# Side-chain swaps in a nanobody against a HicB-like antitoxin

The target, a HicB-like antitoxin domain-containing protein from Alphaproteobacteria: MDKETRRYVAVIMKEPDAPYLATVPDLGAMFTLGDTAEEAKANLPDAIETYLDGMGTDGRSLPEPRSRKAVLAHIEEPVVEDYVIEIDVAPETEPSLTNRNSFRR

The starting nanobody: QVQLVESGGGLVQPGGSLRLSCAASGSISGLNVVGWYRQAPGEQRESVASMTNDGTIKYADSVKGRFTISRDNAKNTVALQMNSLKPEDTAVYYCHAKSMERGPISSYWGQGTQVTVSS

Structure prediction before any mutation:
């Protein structure tokens, strides 16, 4: 069976005098925190896997990804990095994070 | 739509404790990041403590080991326990939350509660 891979934009934000904040806007309700951009980014794979586990339990499917431009247009916080994550979708398996080291477009 | 209301501020001696509370008018479970900021006169507002829905917590270095953030989703509240207070903790403290539903990130701020640490 061929895999389907969906590509989602992740963003890392930094407001003055606040922790770094990372999220995948199209996957909704997940933010990670870090003292550095690398820490927030490093915490994101576990948050994504938690989201994917909950989605499977709820019987929901992955949302359709938006373009980078569409994702960034709605973020007013200073973005210090955006990158692509890939999630593999197979017909008979749960979605999974393809590459925990994906970054840079 | 969420409104945040802080309570529990006041005057306390150095070494004392205060507990701040923040009541949310909407469901707090839809608030993806909650936390506390503070602003002293003439200074910029700074994050004191932040917590994500999955329980990840970050504190400012100046308050680590003295302050503890917690949330109670059933009561729609966020709390900040402040121990071993110092004069430099004097500030207006603001409850803050962020929410996102596949679109724009919304920020919500309380109106603030004054904390004064003075002999």
């Amino acid at each position: 069976m061929d895999k389907e891979t969906r590509r989602y934009v992740a963003v890392i934000m930094k407001e003055p005098d606040a922790p770094y904040l990372a999220t995948v806007p199209d996957l909704g309700a997940m933010f990670t925190l870090g003292d550095t951009a690398e820490e927030a980014k490093a915490n994101l794979p576990d948050a994504i896997e938690t989201y994917l586990d909950g989605m499977g339990t709820d019987g929901r499917s992955l949302p359709e990804p938006r373009s980078r431009k569409a994702v960034l247009a709605h973020i007013e916080e200073p973005v210090v990095e955006d990158y692509v994550i890939e999630i593999d979708v197979a017909p008979e398996t749960e979605p999974s994070l393809t590459n925990r080291n994906s970054f840079r477009r | 739509q969420v409104q945040l209301v802080e309570s529990g501020g006041g005057l306390v001696q150095p070494g004392g404790s205060l507990r701040l509370s923040c009541a949310a008018s909407g469901s707090i479970s839809g608030l993806n990041v909650v936390g506390w900021y503070r602003q002293a006169p003439g200074e910029q507002r700074e994050s004191v403590a932040s917590m994500t829905n999955d329980g990840t917590i970050k504190y400012a270095d100046s308050v680590k080991g003295r302050f503890t953030i917690s949330r109670d989703n059933a009561k729609n509240t966020v709390a900040l326990q402040m121990n071993s207070l110092k004069p430099e903790d004097t500030a207006v403290y603001y409850c803050h939350a962020k929410s996102m539903e596949r679109g724009p990130i919304s920020s919500y701020w309380g109106q603030g509660t004054q904390v004064t640490v003075s002999s």

The site centres on the target's Leu21, Phe31 and Leu33, a hydrophobic patch bordered by acidic residues including Glu15, Asp26, Asp35 and Glu77. The binder meets it with all three CDR loops and some framework. Numbering is sequential along each chain.

All structures and binding outcomes here are computed predictions, not laboratory measurements. Each trial alters the reference, the best design so far.

## Trial 1: Met51Ile

The binder's Met51, in CDR2, only grazes the target's Leu33. Versus the reference, Met51Ile is predicted to bind far worse. No reliable complex emerges. So faint a contact does not explain the loss; methionine may instead support the loop's shape.

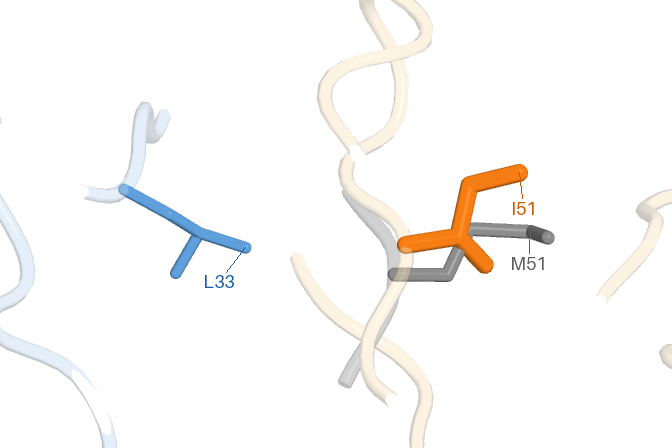
Met51Ile near the target's Leu33, with the old side chain gray, the new one orange and target residues blue. These views use one predicted model apiece and draw its polar contacts as dashes; the text goes by what most predictions agree on, which may be fewer bonds.

## Trial 2: Gly103Gln

Gly103, in the binder's CDR3, brushes the target's Arg66. The predicted outcome of Gly103Gln is a large loss, and the binder's placement becomes uncertain. Glycine permits backbone angles that other residues resist, which this loop may need.

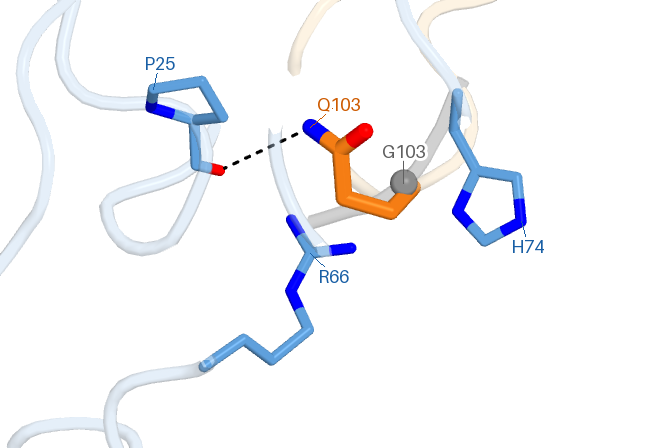
Gly103Gln with the target's Pro25, Arg66 and His74.

## Trial 3: Asn32Ile, Ser50Trp and Arg102Lys

The binder's Asn32 lies against the target's Ala29 and Phe31, and its Ser50 against Leu33. Its Arg102 meets Asp26 and Pro63 and hydrogen-bonds to the Glu64 backbone. Carrying all three swaps, the binder falls far below the reference in predicted binding, with no dependable docking. Tryptophan may crowd the space serine occupied, but no swap is isolated.

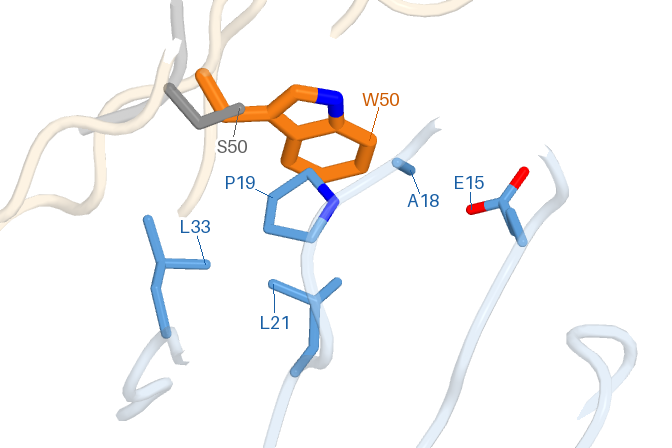
Ser50Trp with the target's Glu15, Ala18, Pro19, Leu21 and Leu33.

## Trial 4: Lys58Leu

Lys58, in the binder's CDR2, rests on the target's Pro19, Leu33, Gly34 and Asp35, forming salt bridges with Asp35 and Glu39. The Lys58Leu variant is a stronger predicted binder and becomes the reference.

Leucine keeps all four packing partners without the salt bridges. Nearby, the binder's Tyr37 replaces its Ser47 against the target's Ala18. Exposed salt bridges often contribute little, and leucine probably covers Pro19 and Leu33 without the cost of stripping water from a charge.

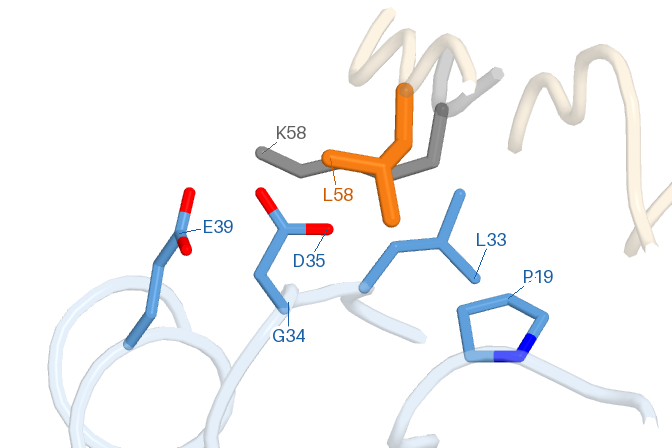
Lys58Leu with the target's Pro19, Leu33, Gly34, Asp35 and Glu39.

## Trial 5: Met100Trp

Met100, in the binder's CDR3, nestles against the target's Thr23, Pro25 and Phe31. What follows from Met100Trp is a severe impairment of predicted binding. The complex cannot be placed with confidence, perhaps because a rigid double ring cannot follow this surface as methionine does.

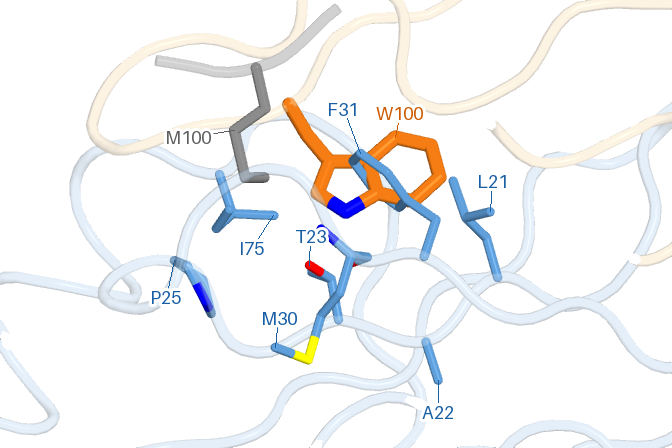
Met100Trp laid onto the earlier design's pose, with target residues including Thr23, Pro25 and Phe31.

## Trial 6: Leu58Phe, Arg102Glu and Gly103Tyr

The binder's Leu58 covers the target's Pro19 and Leu33. Its Arg102 now forms a salt bridge with Asp26, and its Gly103 skims Arg66 and His74. Versus the reference, this combination is expected to bind far worse, and its pose is unreliable. Losing the glycine is a plausible cause, given trial 2, but the other swaps may contribute.

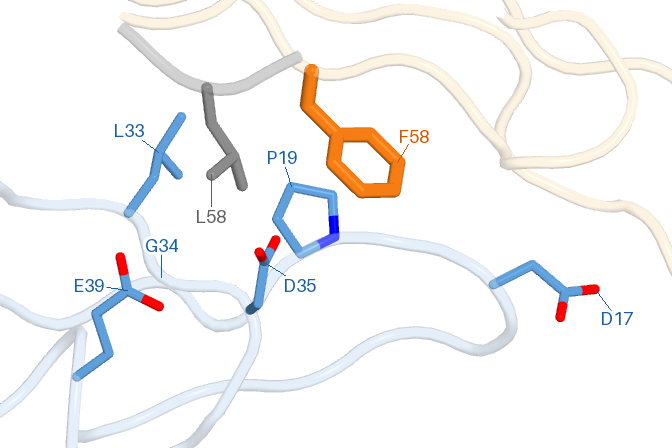
Leu58Phe with target residues including Pro19, Leu33 and Asp35.

## Trial 7: Lys98Tyr

Lys98, in the binder's CDR3, forms salt bridges with the target's Glu15 and Glu77 and leans on Leu21. The computed outcome of Lys98Tyr is a large loss.

Tyrosine hydrogen-bonds to Glu15 and contacts Leu21, Phe31 and Glu77, but neutralizes neither acid. Unlike the lysine at 58, this one apparently supplies a charge that the interface needs.

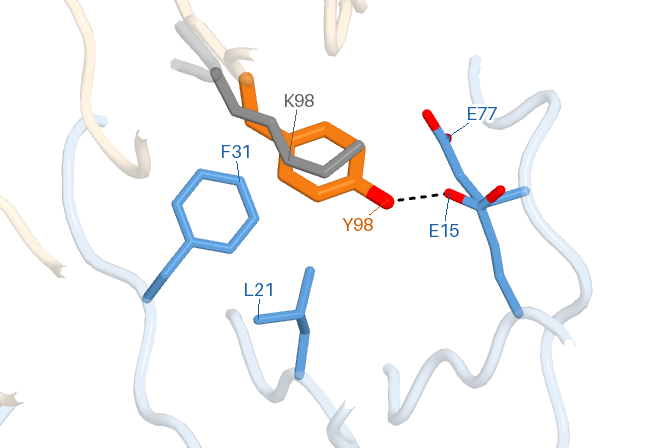
Lys98Tyr with the target's Glu15, Leu21, Phe31 and Glu77.

## Trial 8: Ser107Asn

Ser107, in the binder's CDR3, has no lasting contact with the target. With Ser107Asn, the binder outperforms the reference in predicted binding, and the swap is kept.

Asparagine hydrogen-bonds to the target's Glu77. Its amide probably reaches a carboxylate that the shorter serine could not.

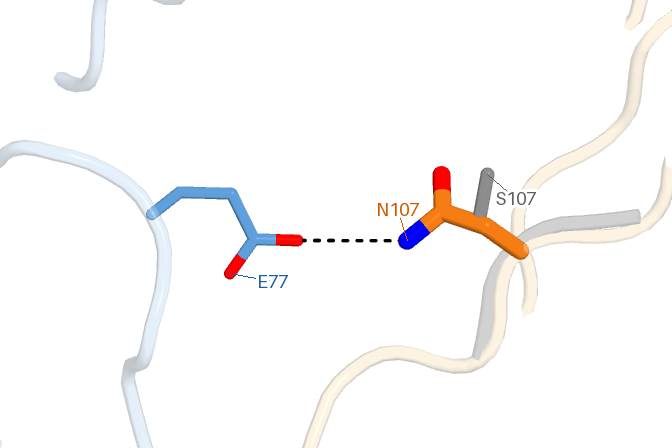
Ser107Asn with the target's Glu77.

## Trial 9: Thr52Val, Thr56Ser and Ile57Thr

In the binder's CDR2, Thr52 sits against the target's Phe31 and Leu33, Thr56 grazes Leu33, and Ile57 has no steady partner. This variant is a stronger predicted binder than the reference, so all three swaps carry forward.

Val52 keeps both partners, while Ser56 and Thr57 only brush Leu33. The binder's Asn32 loses a hydrogen bond to the target's Ala29 backbone. Trading threonine's hydroxyl for a methyl should suit this hydrophobic spot, though the gain cannot be assigned to one swap.

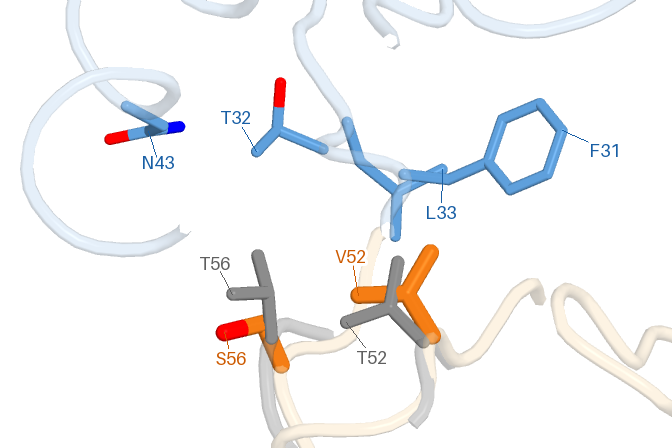
Thr52Val and Thr56Ser with the target's Phe31, Thr32, Leu33 and Asn43.

## Trial 10: Met100Trp

In the current reference, the binder's Met100 touches the target's Thr23, Pro25, Gly28 and Phe31. On this background, Met100Trp greatly impairs predicted binding.

Tryptophan retains Thr23 and Phe31 but loses Pro25 and Gly28. The larger side chain thus reaches fewer partners, suggesting that shape matters more here than hydrophobic bulk.

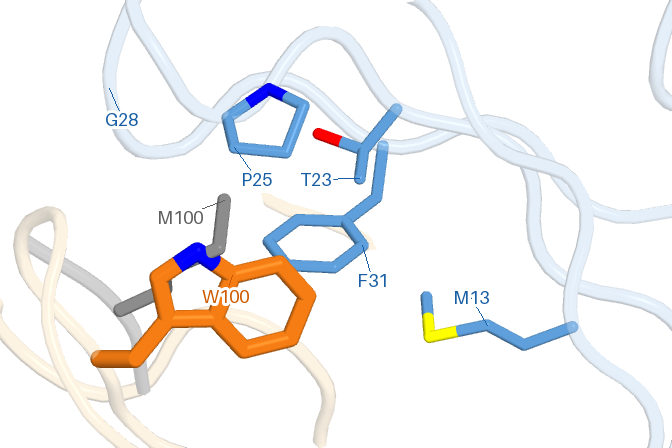
Met100Trp with the target's Met13, Thr23, Pro25, Gly28 and Phe31.

## Trial 11: Ser50Trp, Val52Trp and Pro104Ser

The binder's Ser50 and Val52 both meet the target's Leu33, Val52 also meets Phe31, and the binder's Pro104 rests on His74. Versus the reference, the variant is predicted to bind far worse, with no trustworthy arrangement. Two tryptophans may overfill the interface, or losing proline may loosen CDR3; the effects cannot be separated.

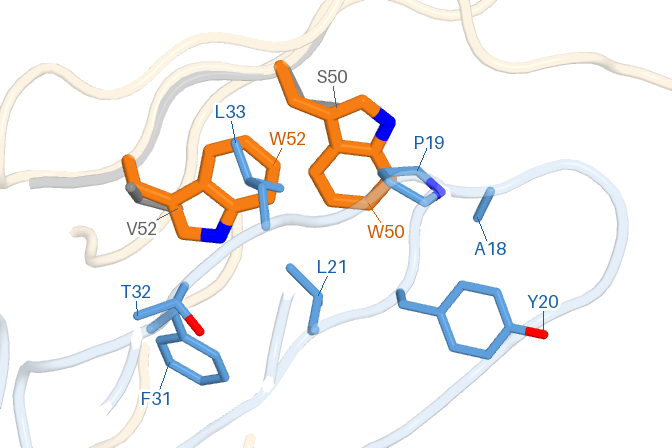
Val52Trp and Ser50Trp laid onto the earlier design's pose, with target residues including Leu21, Phe31 and Leu33.

## Trial 12: Gly30Ser

Gly30, in the binder's CDR1, makes no consistent target contact. The predicted outcome of Gly30Ser is essentially no change, so glycine stays. Serine finds no partner either, which probably explains the indifference.

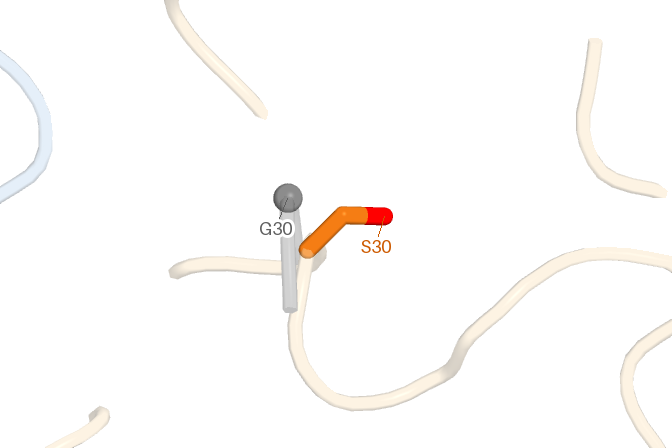
Gly30Ser, with no target residue close enough to draw.

## Trial 13: Met51Val, Val52Asn and Met100Tyr

The binder's Met51 skims the target's Leu33, its Val52 covers Phe31 and Leu33, and its Met100 lies between Thr23, Pro25, Gly28 and Phe31. With these swaps, the binder falls well short of the reference in predicted binding, and docking is uncertain. Each is suspect: both methionines have resisted replacement, and asparagine brings polarity to a hydrophobic patch.

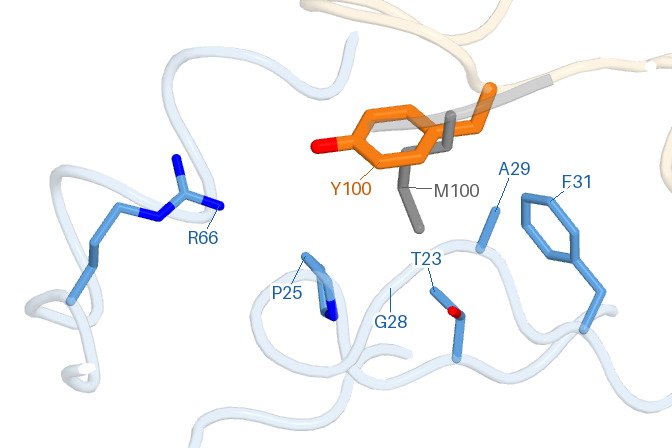
Met100Tyr with target residues including Thr23, Pro25, Gly28 and Phe31.

## Trial 14: Met51Pro

The binder's Met51 still has only marginal contact with the target's Leu33. The Met51Pro variant is a much weaker predicted binder, without a credible pose. Proline constrains the backbone, but isoleucine also fared badly, so the shared cause may be losing methionine's support of CDR2.

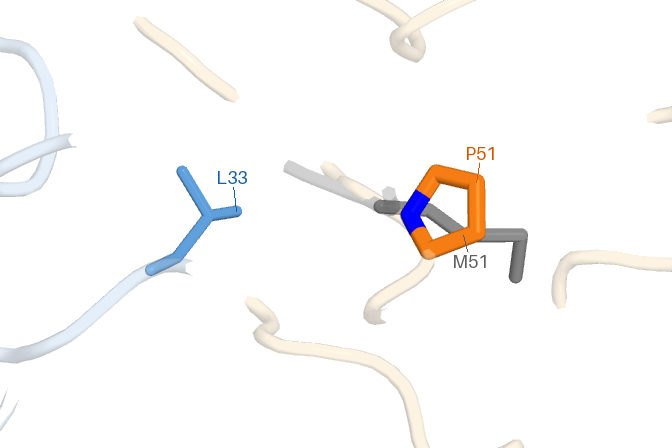
Met51Pro near the target's Leu33.

## Trial 15: Thr57Val

The binder's Thr57 lightly touches the target's Leu33. Thr57Val has about no net effect on predicted binding, and threonine stays. Valine makes the same faint contact, so polarity seems to matter little at this edge.

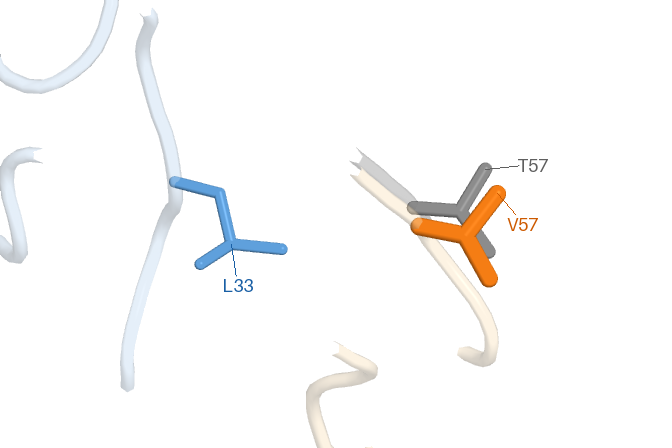
Thr57Val near the target's Leu33.

## Trial 16: Arg102Glu

The binder's Arg102 forms a salt bridge with the target's Asp26 and backbone hydrogen bonds with Glu64 and Arg66, but sits near Arg66's positive charge. Versus the reference, Arg102Glu is predicted to bind about equally well, and arginine stays.

Glutamate holds no steady contact. Relief of repulsion may offset the lost bonds, or those bonds may contribute little. This also suggests that Arg102Glu was not the main problem in trial 6, although the background differs.

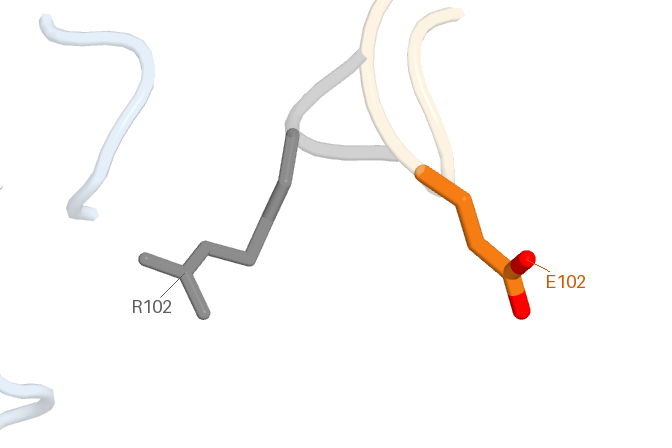
Arg102Glu with the old binder laid onto the new pose, and no target residue close enough to draw.

## The resulting design

The best design, from trial 9, carries Thr52Val, Thr56Ser, Ile57Thr, Lys58Leu and Ser107Asn. It is predicted to bind far better than the start, with a confidently modelled interface.

Its sequence: QVQLVESGGGLVQPGGSLRLSCAASGSISGLNVVGWYRQAPGEQRESVASMVNDGSTLYADSVKGRFTISRDNAKNTVALQMNSLKPEDTAVYYCHAKSMERGPISNYWGQGTQVTVSS

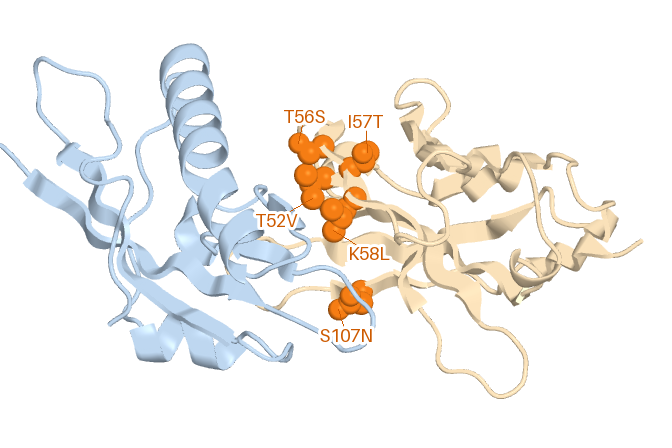
The whole final complex, with the target pale blue, the binder pale orange and side chains that differ from the start as orange spheres.

## What this target wants from a binder

The predictions favor moderately sized aliphatic side chains over the hydrophobic patch. The binder's Leu58 suits the target's Pro19 and Leu33, and its flexible Met100 fits against Thr23, Pro25 and Phe31. Its Val52 covers Phe31 and Leu33, though that swap was tested only alongside others.

At the acidic edge, they favor a positive charge at binder position 98, facing the target's Glu15 and Glu77, and a hydrogen-bond donor at 107 that reaches Glu77. Salt bridges are not equally valuable: those of the binder's Lys58 and Arg102 appear dispensable. Binder positions 30 and 57 tolerate the small changes tried.

The predictions argue against tyrosine at 98, tryptophan at 100, and replacing the binder's Met51 or Gly103, which may shape their loops despite scant target contact. Large aromatics at 50, 52 and 58 appear only in poorly performing combinations, so the case against them is less certain.